# Mutating a nanobody against an ATP-binding cassette protein

Target, an ATP-binding cassette domain-containing protein from Bacillales, possibly a single domain of it: HKTIEDNVAFGLKMQKVGKKKRLNAARSMLDHVGLSGFGRRFPEELSGGQQQRVALARALVANPRVLLMDEPFSALDKKKKKQR

Starting nanobody (VHH), numbered sequentially rather than by an antibody scheme: EVQLVESGGGLVEAGGSLRLSCVASGLTDDLVIMAWFRQVPGQEREFVSHINVVIGDTYYADSVKGRFTISRDNAKNAMYLQMNELKPDDTAVYYCAAATLERLLRRGRGSVAFWGQGTQVTVSS

Predicted structure:
């Protein structure tokens, strides 16, 4: 199963960012969201609040501009729908 | 309360350059992303560029790559957009947007972004 830092870096992997660079970005973002040192852990080890912070880190690393849209945050996570 | 103020807009001939500034004030927690959007009246806001404040990565819309450069002064909560090789199609009101960590961790209610009032950029042919 994938570690937390692998999960956070997933979007960068899909953008073909090299492993060293994407994991460094993931670790930096995890530090910022208050999960320093959690990168090598697995999702099963996290509380719900910690999982929320991982999801945020993942979004911020990959394509954060969608988080700045005028729609509610939860709706922006489902950007597959364009209109409301 | 957080406020974003844009400046540096104006009228410029095609091929020219402008530098936009955005200054954030009233912050109570860390910025994590800052971005530029633009809007032509009657159209949806269009993404231009963003900077991830935490990791320093930048991203640009295809229409501006190679011509625009986003940067940030970490000490001043300020962001800049250097716009070179301007085209008439770049004419728009440019908006600064930002989000803080605490605002992004809130669930389900309202916009997570703070927006400035905008600065007009007009590129004549």
């Amino acid at each position: 199963h994938k570690t937390i830092e692998d999960n956070v870096a997933f979007g960068l992997k899909m953008q073909k960012v090299g492993k060293k660079k994407r994991l460094n970005a993931a670790r930096s973002m995890l530090d910022h969201v208050g999960l320093s040192g959690f990168g090598r852990r697995f999702p099963e080890e996290l509380s719900g609040g910690q999982q929320q912070r991982v999801a945020l880190a993942r979004a911020l690393v990959a394509n954060p501009r969608v988080l700045l849209m005028d729609e509610p945050f939860s709706a922006l996570d489902k950007k597959k729908k364009k209109q409301r | 309360e957080v406020q974003l103020v844009e400046s540096g807009g104006g009228l410029v001939e095609a091929g020219g350059s402008l530098r936009l500034s955005c200054v954030a004030s009233g912050l109570t927690d860390d910025l994590v992303i800052m971005a530029w959007f633009r809007q032509v009246p009657g159209q949806e806001r269009e993404f231009v560029s963003h900077i991830n404040v935490v990791i320093g990565d930048t991203y640009y819309a295809d229409s501006v790559k190679g011509r625009f450069t986003i940067s940030r002064d970490n000490a001043k909560n300020a962001m800049y957009l250097q716009m070179n090789e301007l085209k008439p199609d770049d004419t728009a009101v440019y908006y600064c947007a930002a989000a803080t960590l605490e605002r992004l961790l809130r669930r389900g209610r309202g916009s997570v972004a703070f927006w400035g009032q905008g600065t007009q950029v007009t590129v004549s042919s």

The site was largely helical and hydrophobic. The binder's CDR1 and CDR2 met target residues including Ala25, Met29, His32, Leu60 and Pro64, while CDR3 lay against Val33, Gln52, Arg53, Leu56 and Leu67. The binder's framework Phe37 covered target Leu68 and Met69.

All structures and binding effects were computed, not measured, with a model scoring each interface. Each mutant was built on and compared with the template, the best design up to that point.

## 1. D29S and V112T

The D29S/V112T mutant scored level with the template. Binder position 29 in CDR1 had no lasting contact either way. In CDR3, Val112 had grazed target Leu67, and threonine hydrogen-bonded to that residue's backbone, without evident benefit. The starting design remained the template.

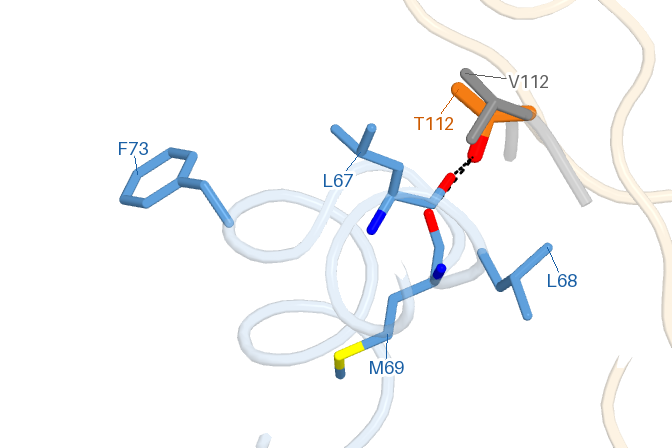
V112T near target Leu67, Leu68, Met69 and Phe73, with the old side chain gray, the new one orange and target residues blue. Only one of the repeated predictions is pictured each time, with dashes for its possible hydrogen bonds; some don't hold up in repeat predictions, and the text doesn't count them.

## 2. G110P

G110P left predicted binding essentially unchanged and was not kept. This CDR3 glycine had made no persistent contact, whereas proline rested against target Ala59 and Leu67. The pose shifted, however, and binder Ala113 left target Leu68, so gain and loss may have cancelled.

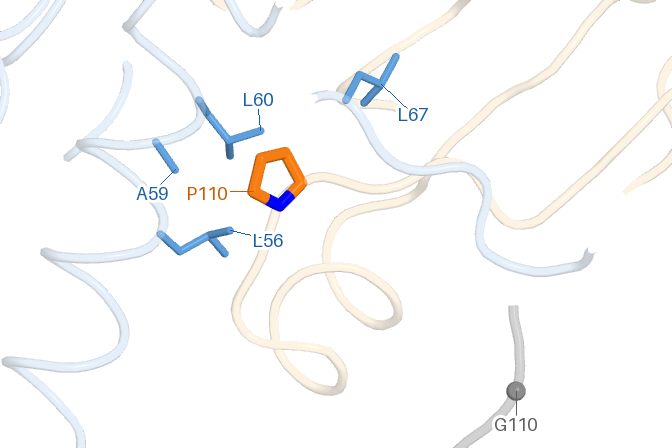
G110P with target Leu56, Ala59, Leu60 and Leu67, the old binder superposed on the new pose.

## 3. R107A

With R107A, the modelled interaction was about as strong as before. Arg107 in CDR3 had lain along target Gln52 and hydrogen-bonded to it, and alanine did neither. That bond apparently contributed little, as is common where water competes for polar groups. The template stayed.

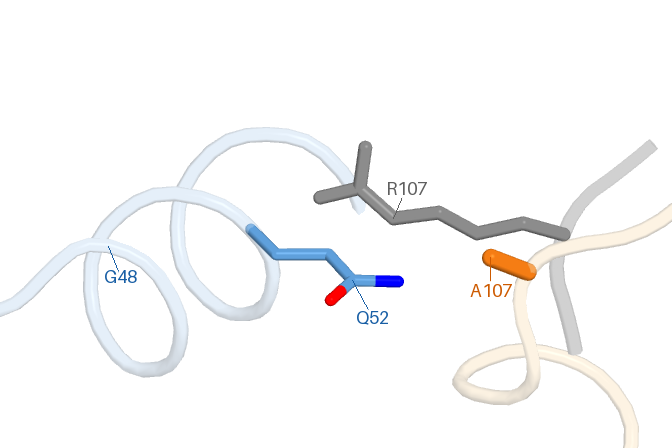
R107A beside target Gly48 and Gln52.

## 4. I33R and R107L

Together, I33R and R107L were predicted to impair binding and were dropped. The mutant could not be placed reliably. Since the binder had tolerated losing Arg107, suspicion fell on CDR1, where a charge replaced the isoleucine touching target Pro64 and Leu68. Leucine at 107 was not tested alone, though.

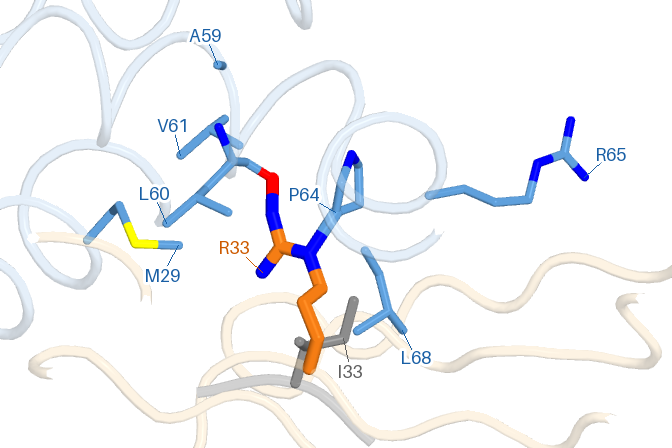
I33R among target residues including Leu60, Pro64 and Leu68.

## 5. D57N

The D57N mutant was superior by the score and became the template. Asp57 in CDR2 had no settled partner, and asparagine only brushed target Leu12 and Val61. Such light contact explained little, but a neutral amide may be easier than a carboxylate to hold beside nonpolar side chains.

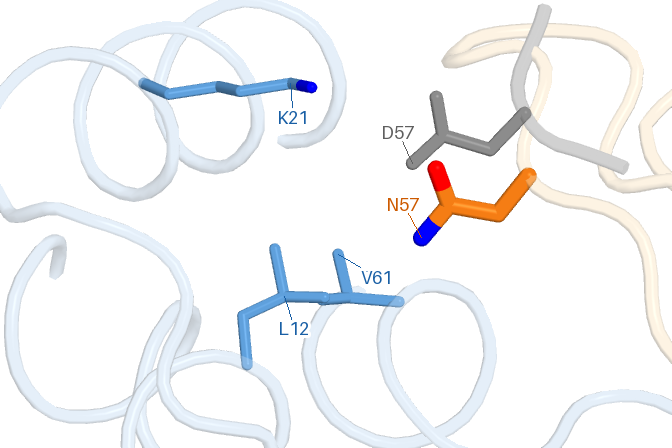
D57N with target Leu12, Lys21 and Val61.

## 6. R109I

R109I made no appreciable difference to the score and was set aside. Unlike the unengaged arginine, isoleucine at this CDR3 position nestled against target Ala59, Val66 and Leu67, and binder Tyr59 gained target Pro64. But binder Ile33 lost Pro64 and binder Leu104 lost Leu67, suggesting that packing had merely been redistributed.

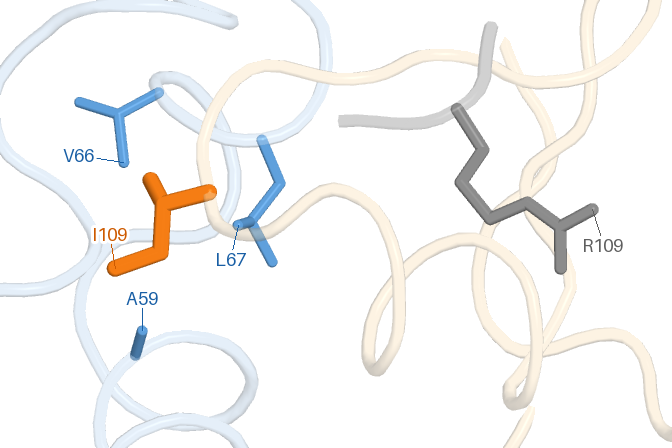
R109I with target Ala59, Val66 and Leu67, the old binder overlaid on the new pose.

## 7. L101Q and L105V

On introducing L101Q and L105V, the modelled interaction became far weaker, and the pair was discarded. In CDR3, Leu101 had covered target His32 and Val33, and Leu105 had lain against target Arg53 and Leu56. No dependable pose emerged for the mutant. Glutamine's polarity or valine's short, branched shape could have disrupted this packing, but the two effects were not separated.

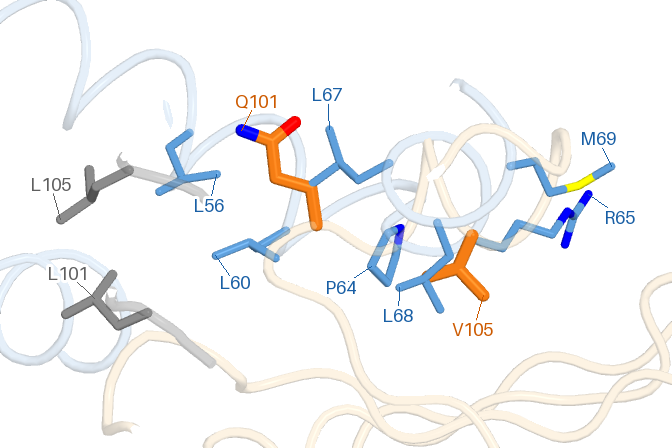
The L101Q/L105V mutant superposed on the earlier pose, with target residues including Leu56, Leu60 and Leu67.

## 8. G108Y and G110R

G108Y with G110R was predicted to be neutral for binding, leaving the template in place. Neither CDR3 glycine had held the target. Tyr108 also found no partner, and Arg110 only skimmed target Met69 and Glu71. There was evidently room for bulk, but little for it to grip.

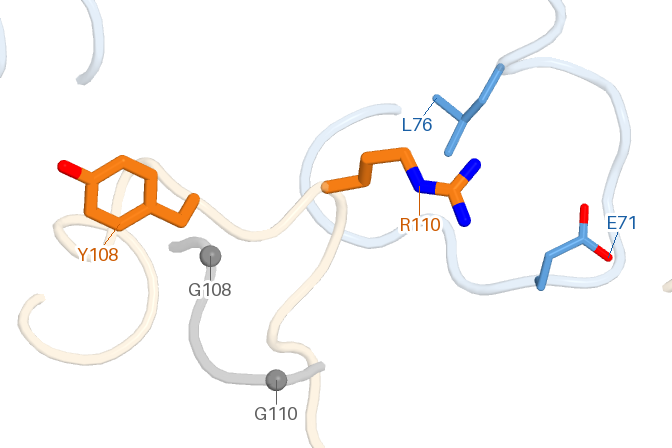
G108Y and G110R with target Glu71 and Leu76, the old binder overlaid on the new pose.

## 9. I55F and A97M

The I55F/A97M mutant was inferior by the score and was not pursued. Ile55 in CDR2 had fitted against target Ala25 and Val61, while Ala97 at the base of CDR3 had just reached target Leu68. Both replacements were larger, so crowding at either was plausible, but the mutant's pose was too uncertain to show it.

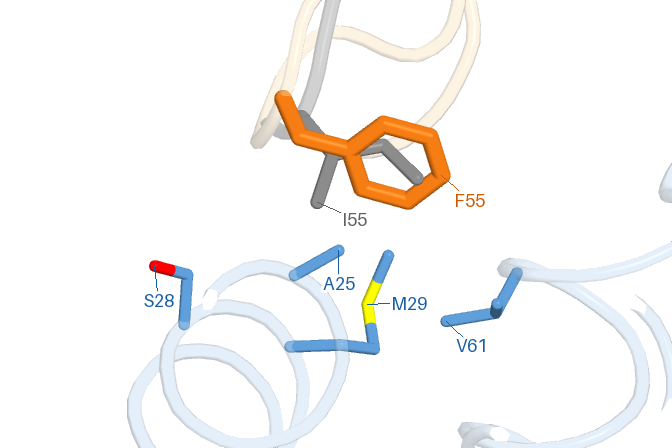
I55F with target Ala25, Ser28, Met29 and Val61.

## 10. I55L and Y59L

Combining I55L and Y59L in CDR2 neither strengthened nor weakened the modelled interaction, so the template stood. Leu55 kept target Ala25 and Val61 and added Met29, as might suit a similarly sized aliphatic residue. Leu59 gave up the tyrosine's hydrogen bond to the backbone of target Val61 and leaned on Arg65 instead. Binder Leu104 also lost target Leu60.

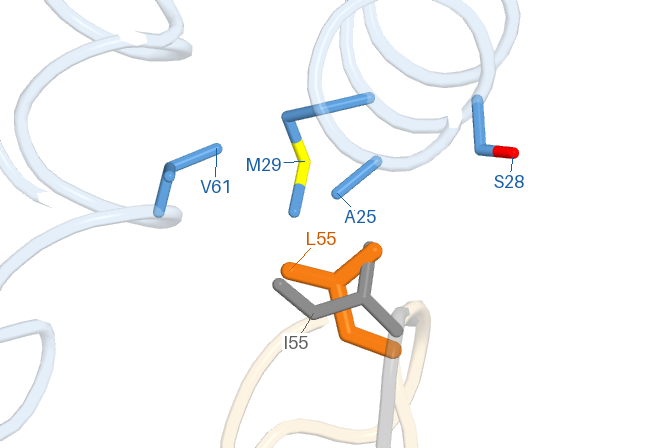
I55L with target Ala25, Ser28, Met29 and Val61.

## 11. V112L and A113D

V112L plus A113D was predicted to improve binding, and this mutant became the template. Curiously, both CDR3 positions disengaged, having previously touched target Leu67 and Leu68, respectively. The pose moved: binder Leu31 formed a backbone hydrogen bond to target His32, binder Tyr59 met target Pro64, and binder Arg109 met target Pro72, although binder Leu104 lost target Leu60. The gain probably came from this reseating, and neither mutation could be credited alone.

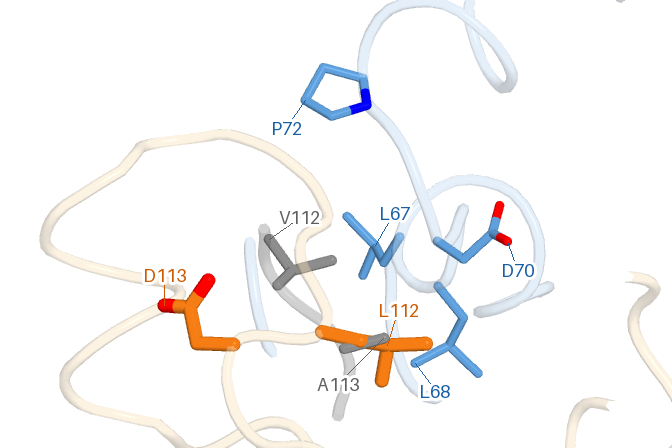
V112L and A113D with target Leu67, Leu68, Asp70 and Pro72.

## 12. N57S and Y59A

The CDR2 mutations N57S and Y59A weakened the modelled interaction and were rejected. Serine lost the asparagine's light touch on target Leu12 and Val61, and alanine lost the tyrosine's contact with target Pro64. Aromatic rings sit well against proline, so that may have been the greater loss, although both truncations could have mattered.

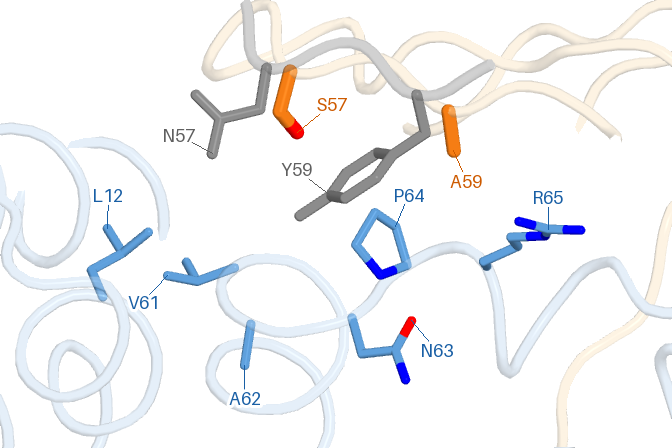
N57S and Y59A with target residues including Leu12, Val61 and Pro64.

## 13. L104A and L105F

L104A with L105F gave a mutant inferior by the score, and the template was retained. In CDR3, Ala104 still reached target Leu56. Phe105 kept target Arg53 and Leu56 but lacked the backbone hydrogen bond to Gln52, and binder Ile33 lost target Leu60. A smaller residue beside a bulkier one may have fitted this helix less closely than the paired leucines.

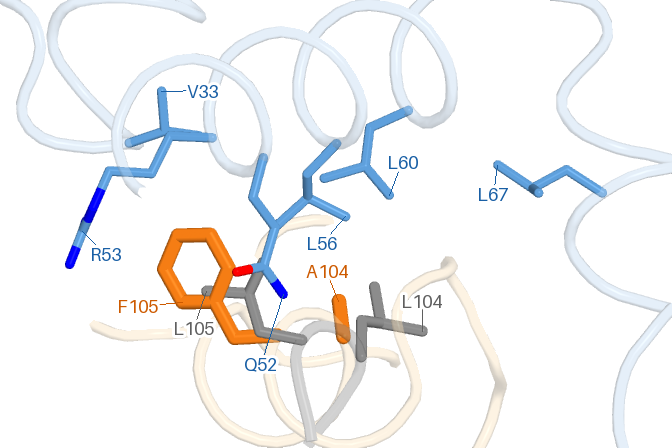
L104A and L105F with target residues including Gln52, Arg53, Leu56 and Leu60.

## 14. L101I and L105A

After L101I and L105A, predicted binding was much the same, and neither was adopted. Ala105 lost the backbone bond to target Gln52 and hardly reached Arg53 and Leu56. Ile101, however, extended the leucine's contact with target Val33 to His32 and Leu56. Binder Val32 gained target Met29 and His32, and binder Leu104 regained target Leu60. Leu105 was thus replaceable here, perhaps because other packing compensated.

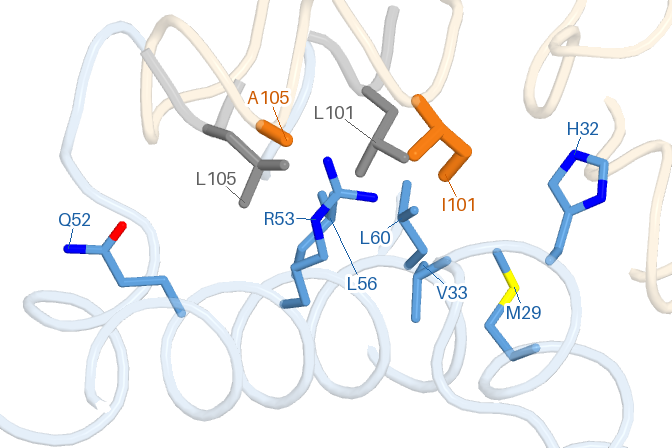
L101I and L105A with target residues including His32, Val33, Arg53 and Leu56.

## 15. V32S and G110P

With V32S and G110P, the modelled interaction grew stronger, and both entered the template. In CDR1, Ser32 traded the valine's contact with target Leu60 for a hydrogen bond to target His32, while binder Leu31 lost its own bond to that histidine. Where glycine had grazed target Val66 and Leu67, Pro110 sat against both and Phe73, possibly stiffening CDR3 as well. Binder Leu104 recovered target Leu60. G110P alone had been neutral on an earlier template, so the gain could have reflected the serine, the changed background or the combination.

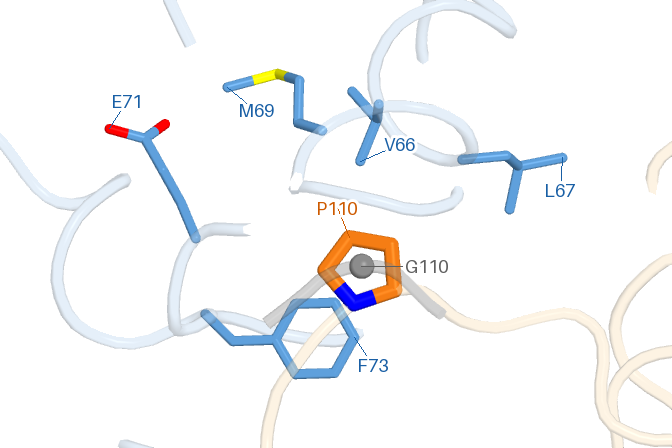
G110P with target Val66, Leu67, Met69, Glu71 and Phe73.

## 16. I55V and L101P

I55V and L101P together were predicted to impair binding severely and were not kept. Val55 held target Ala25 and Val61 but lost Met29, while Pro101 still touched target His32 and Val33. The pose shifted, and binder Pro110 left target Phe73. New backbone hydrogen bonds, from binder Asp30 and Leu31 to target His32 and from binder Asn57 to target Val61, did not compensate. The contacts hardly explained so large a drop. Proline may have distorted CDR3, though it was not tested alone.

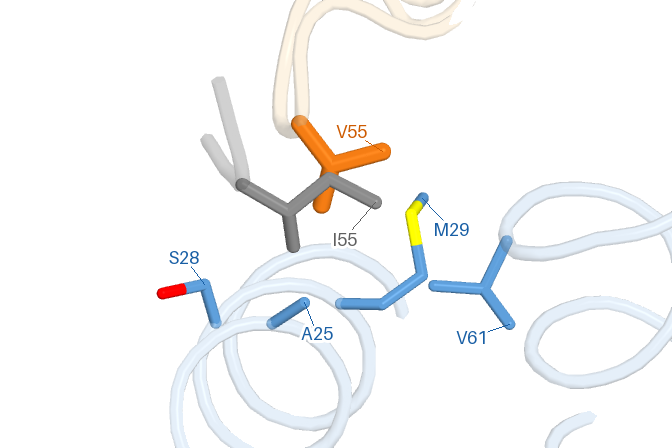
I55V with target Ala25, Ser28, Met29 and Val61.

## The best design and what the target favored

The best design was mutant 15, carrying V32S, D57N, G110P, V112L and A113D: EVQLVESGGGLVEAGGSLRLSCVASGLTDDLSIMAWFRQVPGQEREFVSHINVVIGNTYYADSVKGRFTISRDNAKNAMYLQMNELKPDDTAVYYCAAATLERLLRRGRPSLDFWGQGTQVTVSS

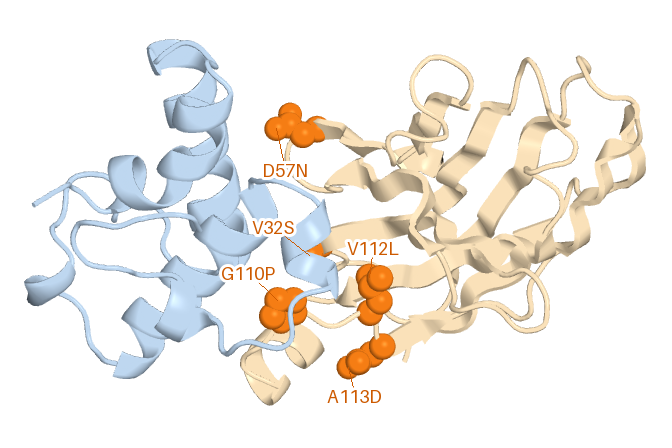
The final complex, with the target pale blue, the binder pale orange and side chains that differ from the start as orange spheres.

This design was far superior to the start by the score, although its interface was predicted with only moderate confidence.

The predictions favored a largely nonpolar binding face with closely fitted side chains. Binder Ile33 covered target Leu60 and Leu67, and framework Phe37 and Phe47 covered Leu68. Leucine or isoleucine suited binder position 55, against target Ala25, Met29 and Val61, and position 101, against His32 and Val33. Binder Leu104 and Leu105 lay along target Leu56, and Pro110 met Val66, Leu67 and Phe73.

Polar contacts accompanied this packing. Binder Ser32 hydrogen-bonded to target His32, and binder Arg109 formed a salt bridge with target Asp70. The target's backbone bonded to binder Asn52 at Leu60, to Tyr59 at Val61 and Ala62, and to the Gly108 backbone at Phe73. Asparagine was preferred to aspartate at binder position 57, while Leu112 and Asp113 seemed to help indirectly, through the pose.

The predictions argued against charge at binder position 33, glutamine or proline at 101, enlarging 55 and 97 together, truncating 57 and 59 together, and pairing Ala104 with Phe105. All these warnings came from double mutants, so individual blame remained uncertain. Extra contacts alone often brought no predicted gain, particularly when existing packing was lost in exchange.